# Side-chain replacements in an antibody against a HicA family toxin

A tryptophan on a strand is the most distinctive residue of this binding site, which also takes in an N-terminal loop and a helical stretch bearing both hydrophobic and acidic side chains. The target is a HicA family toxin from a type II toxin-antitoxin system, and the binder is an antibody Fv.

Target sequence: MRTRPATPAEVDSWLTVLQQRGHLHHAQSGPDNTWTVQRERHSRPWTLHHPVLAMDWIEELVREIQQENPETRR

Starting design: VH: EVTLKESGPALVKPTQTLTLTCTFSGFSFSTSRMAVGWIRQPPGKALEWLANIRWSDDKLYNPSLKNRLTISKDTSKNQVVLTMTNMDPVDTATYYCARAIIGRFNVWGQGTMVTVSS VL: DIQMTQSPSSLSASVGDRVTITCLASEDVETFLAWYQQKPGKAPKLLIYATDKLQSGVPSRFSGSGSGTDYTLTISSLQPEDFATYYCQQASKIPFTFGGGTKVEIK

A model of the two together, with the target as the first chain:
């Protein structure tokens, strides 16, 4: 659980893991603390323009992945 | 059910510091990865974003107001506090707190009107 | 800062009309675009996020579209409860910025 301000290195690490686990088609760091992400092969790429916004986006994606488990699968 | 409620003074004199508290229920920073933001609306005018705070204590401020704003949270009380220094009559507005997800605000408080009069 | 320009600033329409509101961003906001409805004396209500995703509990007559700098909110068949002011908001870059609003009035 993260309890500190977001850093570019943390964003890089999360995007790498999510891509390796098949939850992103593509992720790439860019200049000035930006990241380009693409959810699926045919999706348009998106640019994340701040480490905090990138972490918000990542955390929503993680939340979606966790919510894909049916509520009754406990 | 998620609810948020703003509290603070209705009247502030120019140059004073405004302190607003957002008390929320239906979620907490300890059990969810959520954010709370502050948005204001002058009478008859458009909305202006002020600040966000995340469960992780990351903070974002509107750069035009950054030197006047401080946002903080009290996780155990389900509260977020905004302070705004050096108030001016142009800061007269309804101030809202809202639950934030990726820069969008999906549940809003009722708002609190703050008048700054000389 | 990204400027958000809405058009029209106001419109008059009848119940049952198809209503289209446009939002133009000064820079590409890459579909990070939300729409809000606000009635007098009330807080805004989120209708659409990420350009075209309907917020839970919002009627399907509301839809959004667009890309890049040009975005549209459509109400397919205007209902009496839809007379309100509508705002767009970009969430691509700090500061998050809102459009000036479009007031939809009864004809």

Antibody residues are marked HC (heavy chain) or LC (light chain) and numbered sequentially along each chain; unmarked residues belong to the target. Every structure and binding effect described here comes from computation, with no measurement behind it.

## 1. HC W55Y

In the starting design, HC Trp55 of CDR-H2 lies against the target's Met1, Arg2 and Glu59 and forms a hydrogen bond with Glu59. Replacing it with tyrosine has a positive predicted effect, and this mutant becomes the best design so far.

The tyrosine keeps the same partners and the hydrogen bond. HC Ser56 now packs against Arg2, while some contacts with the helix disappear, including the salt bridge from HC Arg104 to Glu60. A smaller side chain may fit more easily beside the target's N-terminus, although the contacts alone do not explain the gain.

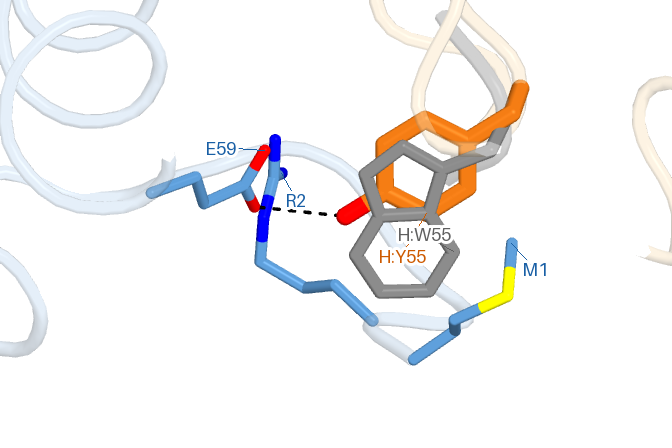
HC W55Y is shown with the old side chain in gray, the new one in orange, and target residues Met1, Arg2 and Glu59 in blue. Throughout, dashed lines are the polar contacts of just the one model drawn; some don't hold up in repeat predictions, and the text doesn't count them.

## 2. LC T31M and LC S92F

This mutant enlarges two lightly engaged residues: LC Thr31 of CDR-L1, which grazes Arg44 and Trp46, and LC Ser92 of CDR-L3, which grazes His49 and Leu53. The predicted effect is neutral, and neither replacement is kept.

LC Phe92 rests against Thr47 and His49, LC Met31 only brushes Arg44, and LC Glu30 loses its packing against Trp46. The gains and losses may cancel.

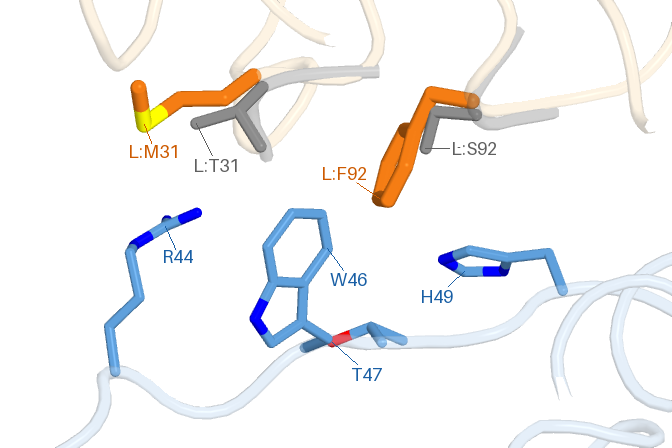
LC S92F and LC T31M are shown with target residues Arg44, Trp46, Thr47 and His49.

## 3. HC D58M and LC F32D

HC Asp58 of CDR-H2 forms a salt bridge with Arg2, lies against Pro5 and Val52, and hydrogen-bonds to the backbone of Ala6. It becomes methionine, while LC Phe32 of CDR-L1, which contacts Trp46, becomes aspartate. Together they have a strongly negative predicted effect and are discarded.

The antibody can no longer be placed reliably on the target, so the new contacts are unknown. Methionine cannot reproduce the polar interactions of a carboxylate, and aspartate is a poor partner for a tryptophan face. Either change, or both, could be responsible.

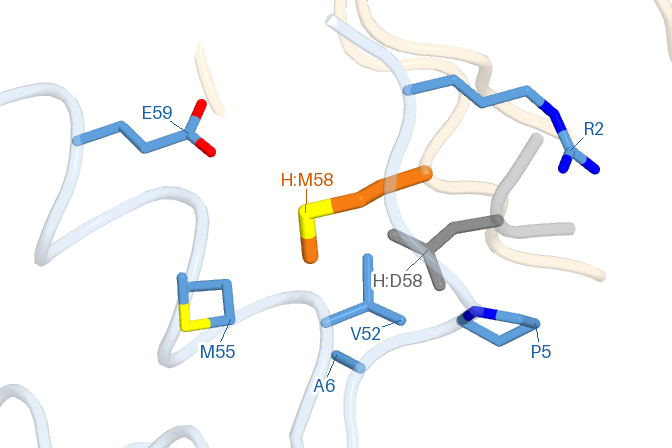
HC D58M is shown with target residues Arg2, Pro5, Ala6, Val52, Met55 and Glu59.

## 4. HC L60H

Histidine replaces HC Leu60, a CDR-H2 residue that sits against His50 and Val52. The predicted effect is large and negative, so leucine stays.

No dependable model of the complex emerges. Because this is a single replacement, however, the loss can be assigned to HC position 60. A flat, polar imidazole probably matches the hydrocarbon side chain of Val52 less well than an aliphatic group does.

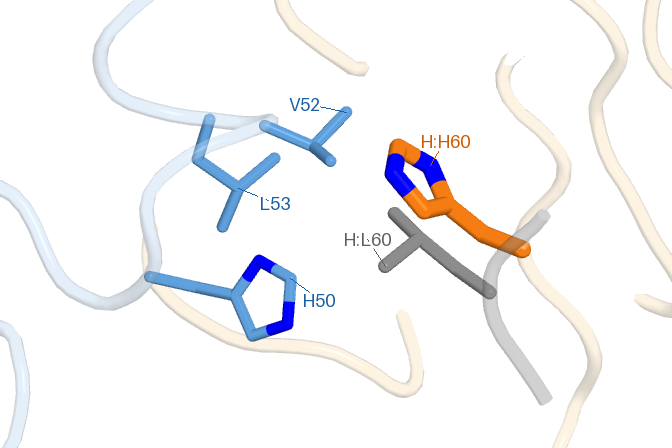
HC L60H is shown with target residues His50, Val52 and Leu53.

## 5. LC K93N

LC Lys93 of CDR-L3, which leans on His49, is changed to asparagine. Predicted binding is essentially unchanged, and the lysine is retained.

Asparagine also reaches His49, and LC Phe32 picks up a contact with Trp57. The His49 contact appears to need neither a long side chain nor a positive charge.

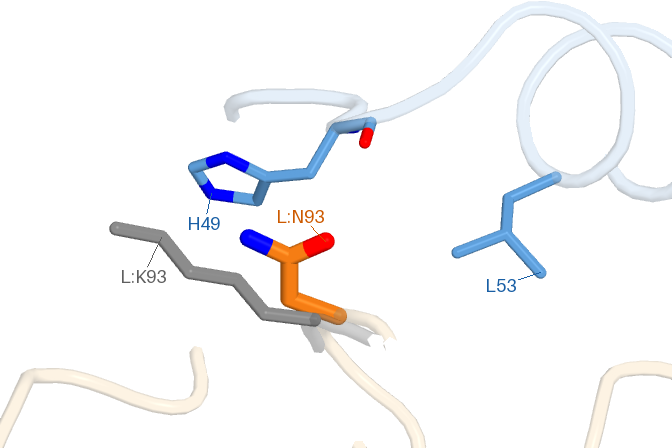
LC K93N is shown with target residues His49 and Leu53.

## 6. LC F32N

Here LC Phe32, whose ring meets Trp46, is replaced on its own by asparagine. The predicted effect is neutral, and the replacement is not carried forward.

LC Asn32 hardly reaches Trp46, which suggests that this aromatic contact contributes little. That points suspicion toward HC D58M in mutant 3, but does not settle the matter, because a charged aspartate at LC position 32 might cost more than a neutral amide.

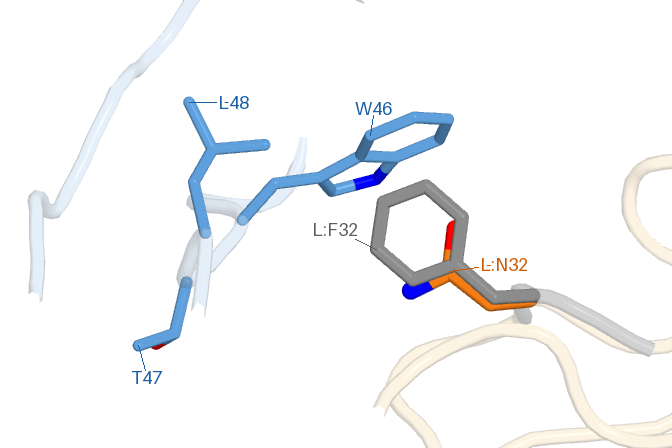
LC F32N is shown with target residues Trp46, Thr47 and Leu48.

## 7. LC E30Q

LC Glu30 of CDR-L1 lies along Trp46 and Thr47 in the target's strand, hydrogen-bonding to both the backbone and the side chain of Thr47. With glutamine in its place, the predicted effect is positive. The best design so far now carries HC W55Y and LC E30Q.

Glutamine preserves the packing and the bond to the backbone, but gives up the bond to the Thr47 side chain. Since no contact is added, the likely benefit is the removal of charge: an amide of nearly the same shape costs less to withdraw from water than a carboxylate.

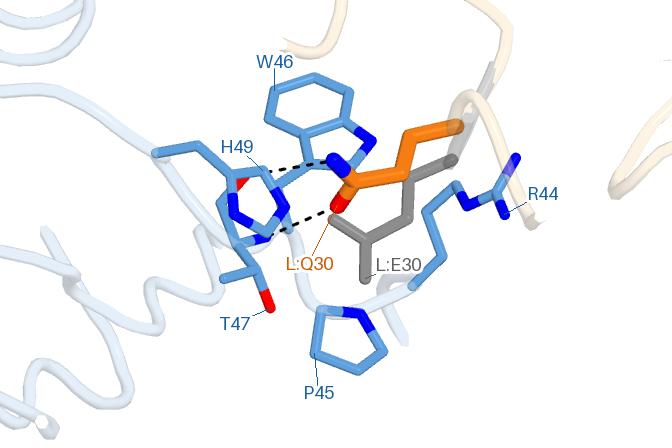
LC E30Q is shown with target residues Arg44, Pro45, Trp46, Thr47 and His49.

## 8. HC T31L and HC S56W

Leucine replaces HC Thr31 of CDR-H1, which skims Met1, and tryptophan replaces HC Ser56 of CDR-H2, which touches and hydrogen-bonds to Arg2. For the pair, the predicted effect is negative, and both are dropped.

HC Leu31 remains at the fringe, while HC Trp56 spreads across Met1, Arg2, Thr3 and Arg4. Its neighbors lose ground: HC Tyr55 gives up its Met1 contact and its hydrogen bond to Glu59, and HC Arg54 no longer packs against Asp56. HC Arg33 also comes near the like-charged Arg63. The bulky indole may displace the loop, although its effect is not isolated.

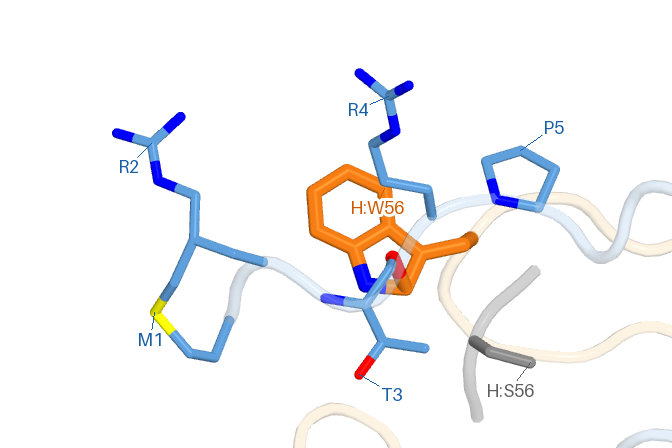
HC S56W is shown with target residues Met1, Arg2, Thr3, Arg4 and Pro5.

## 9. HC Y55D

HC Tyr55, which contacts Met1 and Arg2 and hydrogen-bonds to Glu59, is exchanged for aspartate. The exchange is predicted to be neutral, and tyrosine remains.

Aspartate makes only glancing contact with Met1 and Arg2. Meanwhile HC Arg33 leaves Met1, approaches Arg63 and forms a salt bridge with Glu60, which may compensate. As tyrosine and aspartate perform alike, the gain in mutant 1 may owe more to removing tryptophan than to any particular tyrosine contact.

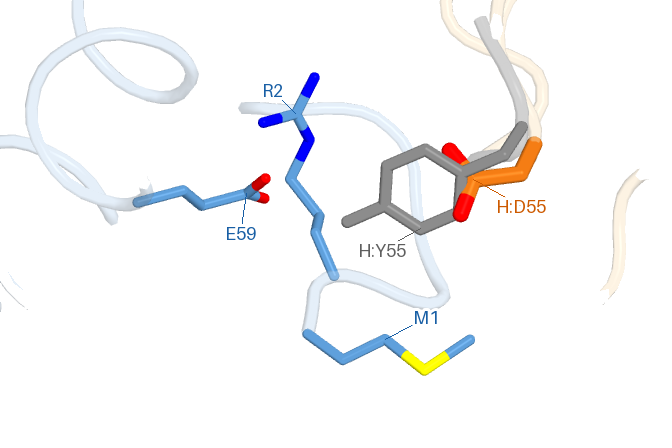
HC Y55D is shown with target residues Met1, Arg2 and Glu59.

## 10. HC L60I and HC I102A

HC Leu60, in contact with His50 and Val52, becomes isoleucine, and HC Ile102 of CDR-H3, which presses on Asp56, becomes alanine. The predicted effect is strongly positive. Both replacements join HC W55Y and LC E30Q in the best design so far.

HC Ile60 keeps the Val52 contact, and HC Ala102 only brushes Asp56 and Glu60. Around them, HC Arg54 packs against Val52 instead of Asp56 and escapes the like charge of Arg2, HC Asp58 settles against Ala6, and HC Arg104 regains its salt bridge with Glu60. HC Ser56 loses its hydrogen bond to Arg2. Reshaping the aliphatic contact, removing hydrophobic bulk beside the acidic residues, or both may let the heavy chain seat better; neither replacement can be credited alone.

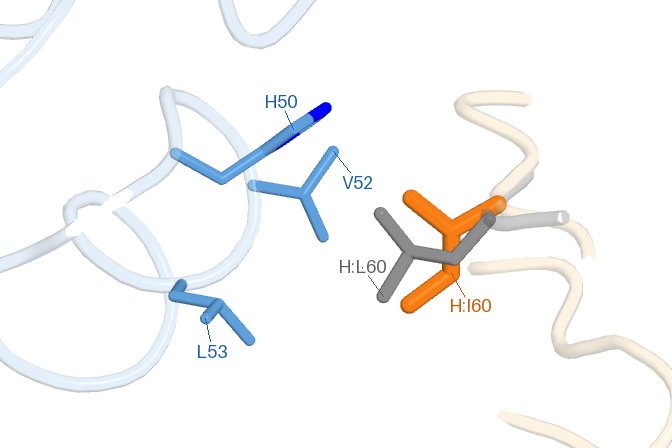
HC L60I is shown with target residues His50, Val52 and Leu53.

## 11. HC R104Y

Tyrosine takes the place of HC Arg104, the CDR-H3 residue paired with Glu60. The predicted effect is negligible, and arginine is kept.

The tyrosine finds no lasting partner on the target. The salt bridge therefore seems dispensable, perhaps because its attraction barely repays the cost of taking the charges out of water.

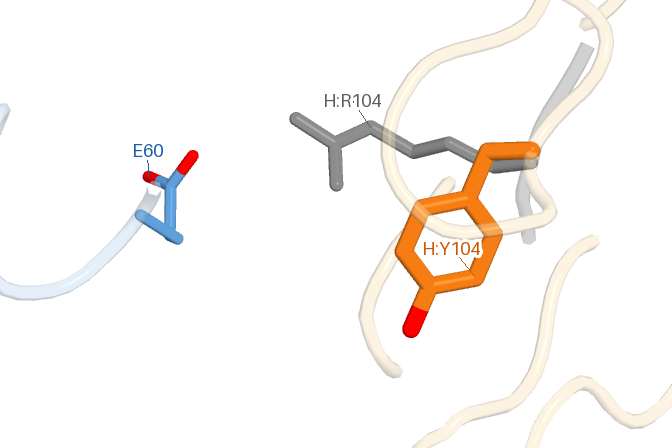
HC R104Y is shown with target residue Glu60.

## 12. HC S56Y and HC I60T

HC Ser56, now only just reaching Thr3 and Arg4, becomes tyrosine, while HC Ile60, set against Val52, becomes threonine. This combination has a negative predicted effect and is set aside.

HC Tyr56 lies against Arg4 and Pro5, and HC Thr60 still meets Val52. However, Glu59 loses its salt bridge with HC Arg33 and its contacts with HC Tyr55. As in mutant 8, a large ring at HC position 56 accompanies disruption around Glu59, though the more polar threonine could also be at fault.

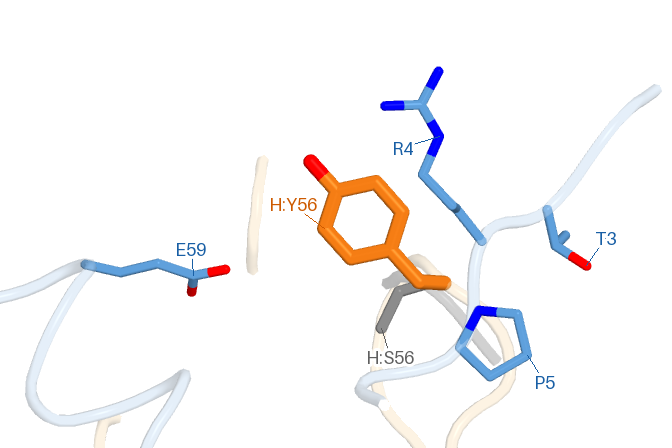
HC S56Y is shown with target residues Thr3, Arg4, Pro5 and Glu59.

## 13. LC K93Q

LC Lys93, still resting on His49, is replaced by glutamine. The prediction shows no appreciable effect, so the best design so far stands.

Glutamine maintains the His49 contact, as asparagine does. This supports the inference that the position accepts several polar side chains.

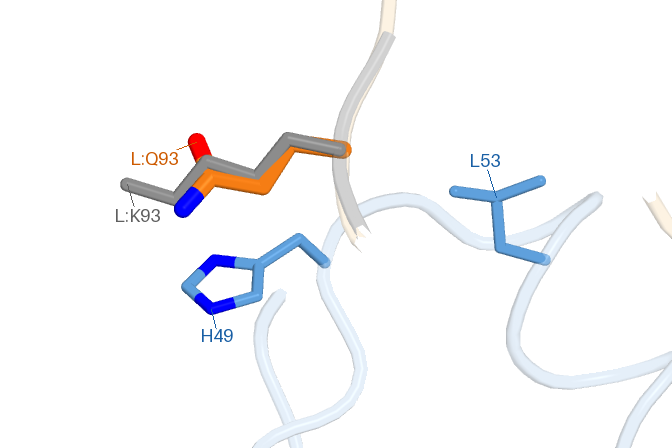
LC K93Q is shown with target residues His49 and Leu53.

## 14. LC Q30R

Arginine replaces LC Gln30, which packs along Trp46 and Thr47 and makes backbone hydrogen bonds with them. The predicted effect is negative, and glutamine is retained.

The arginine still touches Trp46 and bonds to the backbone of Pro45, but it loses Thr47 and brings a positive charge close to Arg44. Repulsion and the lost hydrogen bonds to the strand plausibly explain the decline. The neutral amide is thus favored over both charged residues tried here.

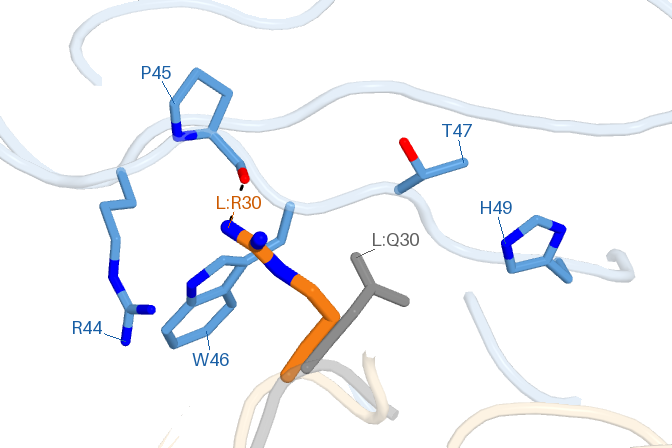
LC Q30R is shown with target residues Arg44, Pro45, Trp46, Thr47 and His49.

## 15. HC R104K

HC Arg104, with its salt bridge to Glu60, is changed to lysine. The predicted effect is neutral, and the replacement is not adopted.

Lysine forms the same salt bridge. Since tyrosine does about as well without it, the result probably reflects a tolerant position more than a need for charge.

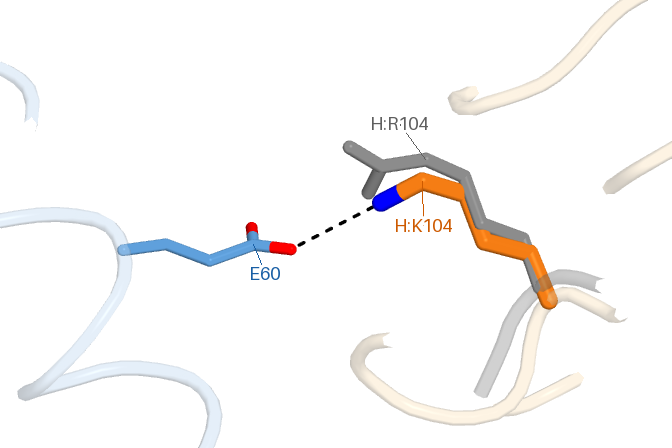
HC R104K is shown with target residue Glu60.

## What the target wants from a binder

The best design overall is mutant 10, which carries HC W55Y, HC L60I, HC I102A and LC E30Q. Relative to the starting design, their combined predicted effect is large and positive, and the interface is modelled with confidence.

Final design: VH: EVTLKESGPALVKPTQTLTLTCTFSGFSFSTSRMAVGWIRQPPGKALEWLANIRYSDDKIYNPSLKNRLTISKDTSKNQVVLTMTNMDPVDTATYYCARAIAGRFNVWGQGTMVTVSS VL: DIQMTQSPSSLSASVGDRVTITCLASEDVQTFLAWYQQKPGKAPKLLIYATDKLQSGVPSRFSGSGSGTDYTLTISSLQPEDFATYYCQQASKIPFTFGGGTKVEIK

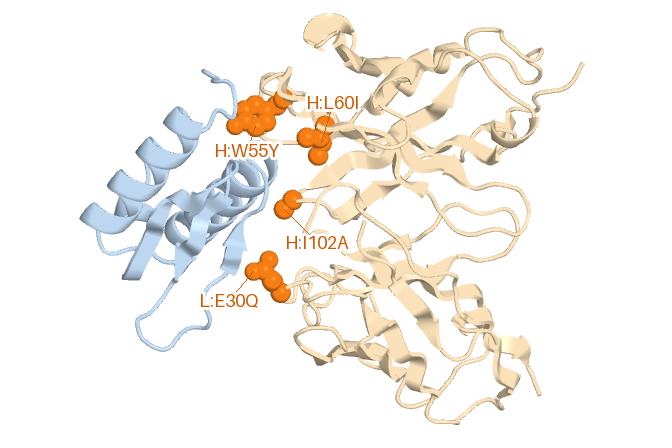
The final complex is shown with the target in pale blue, the antibody in pale orange, and the side chains that differ from the start as orange spheres.

Much of the modelled interface runs through CDR-H2. HC Arg54, HC Asp58 and HC Ile60 gather around Val52, and the aspartate also bonds to the backbone of Ala6. HC Arg54 pairs with Asp56 and joins HC Arg33 and HC Tyr55 at Glu59. On the other chain, LC Gln30 follows the strand at Trp46 and Thr47, LC Asp28 pairs with Arg44, and LC Ile94 and LC Phe96 cover Leu53.

The predictions favor an aliphatic side chain at HC position 60, best as isoleucine combined with alanine at HC position 102, along with something smaller than tryptophan at HC position 55 and a neutral amide at LC position 30. On the weaker evidence of paired replacements, they also favor keeping HC Asp58 and a small residue at HC position 56. LC position 93 and HC position 104 are tolerant, and LC position 32 accepts asparagine. The predictions argue against histidine facing Val52, a charge at LC position 30, and probably bulky rings that gain contact with the N-terminal loop at the expense of the interactions around Glu59.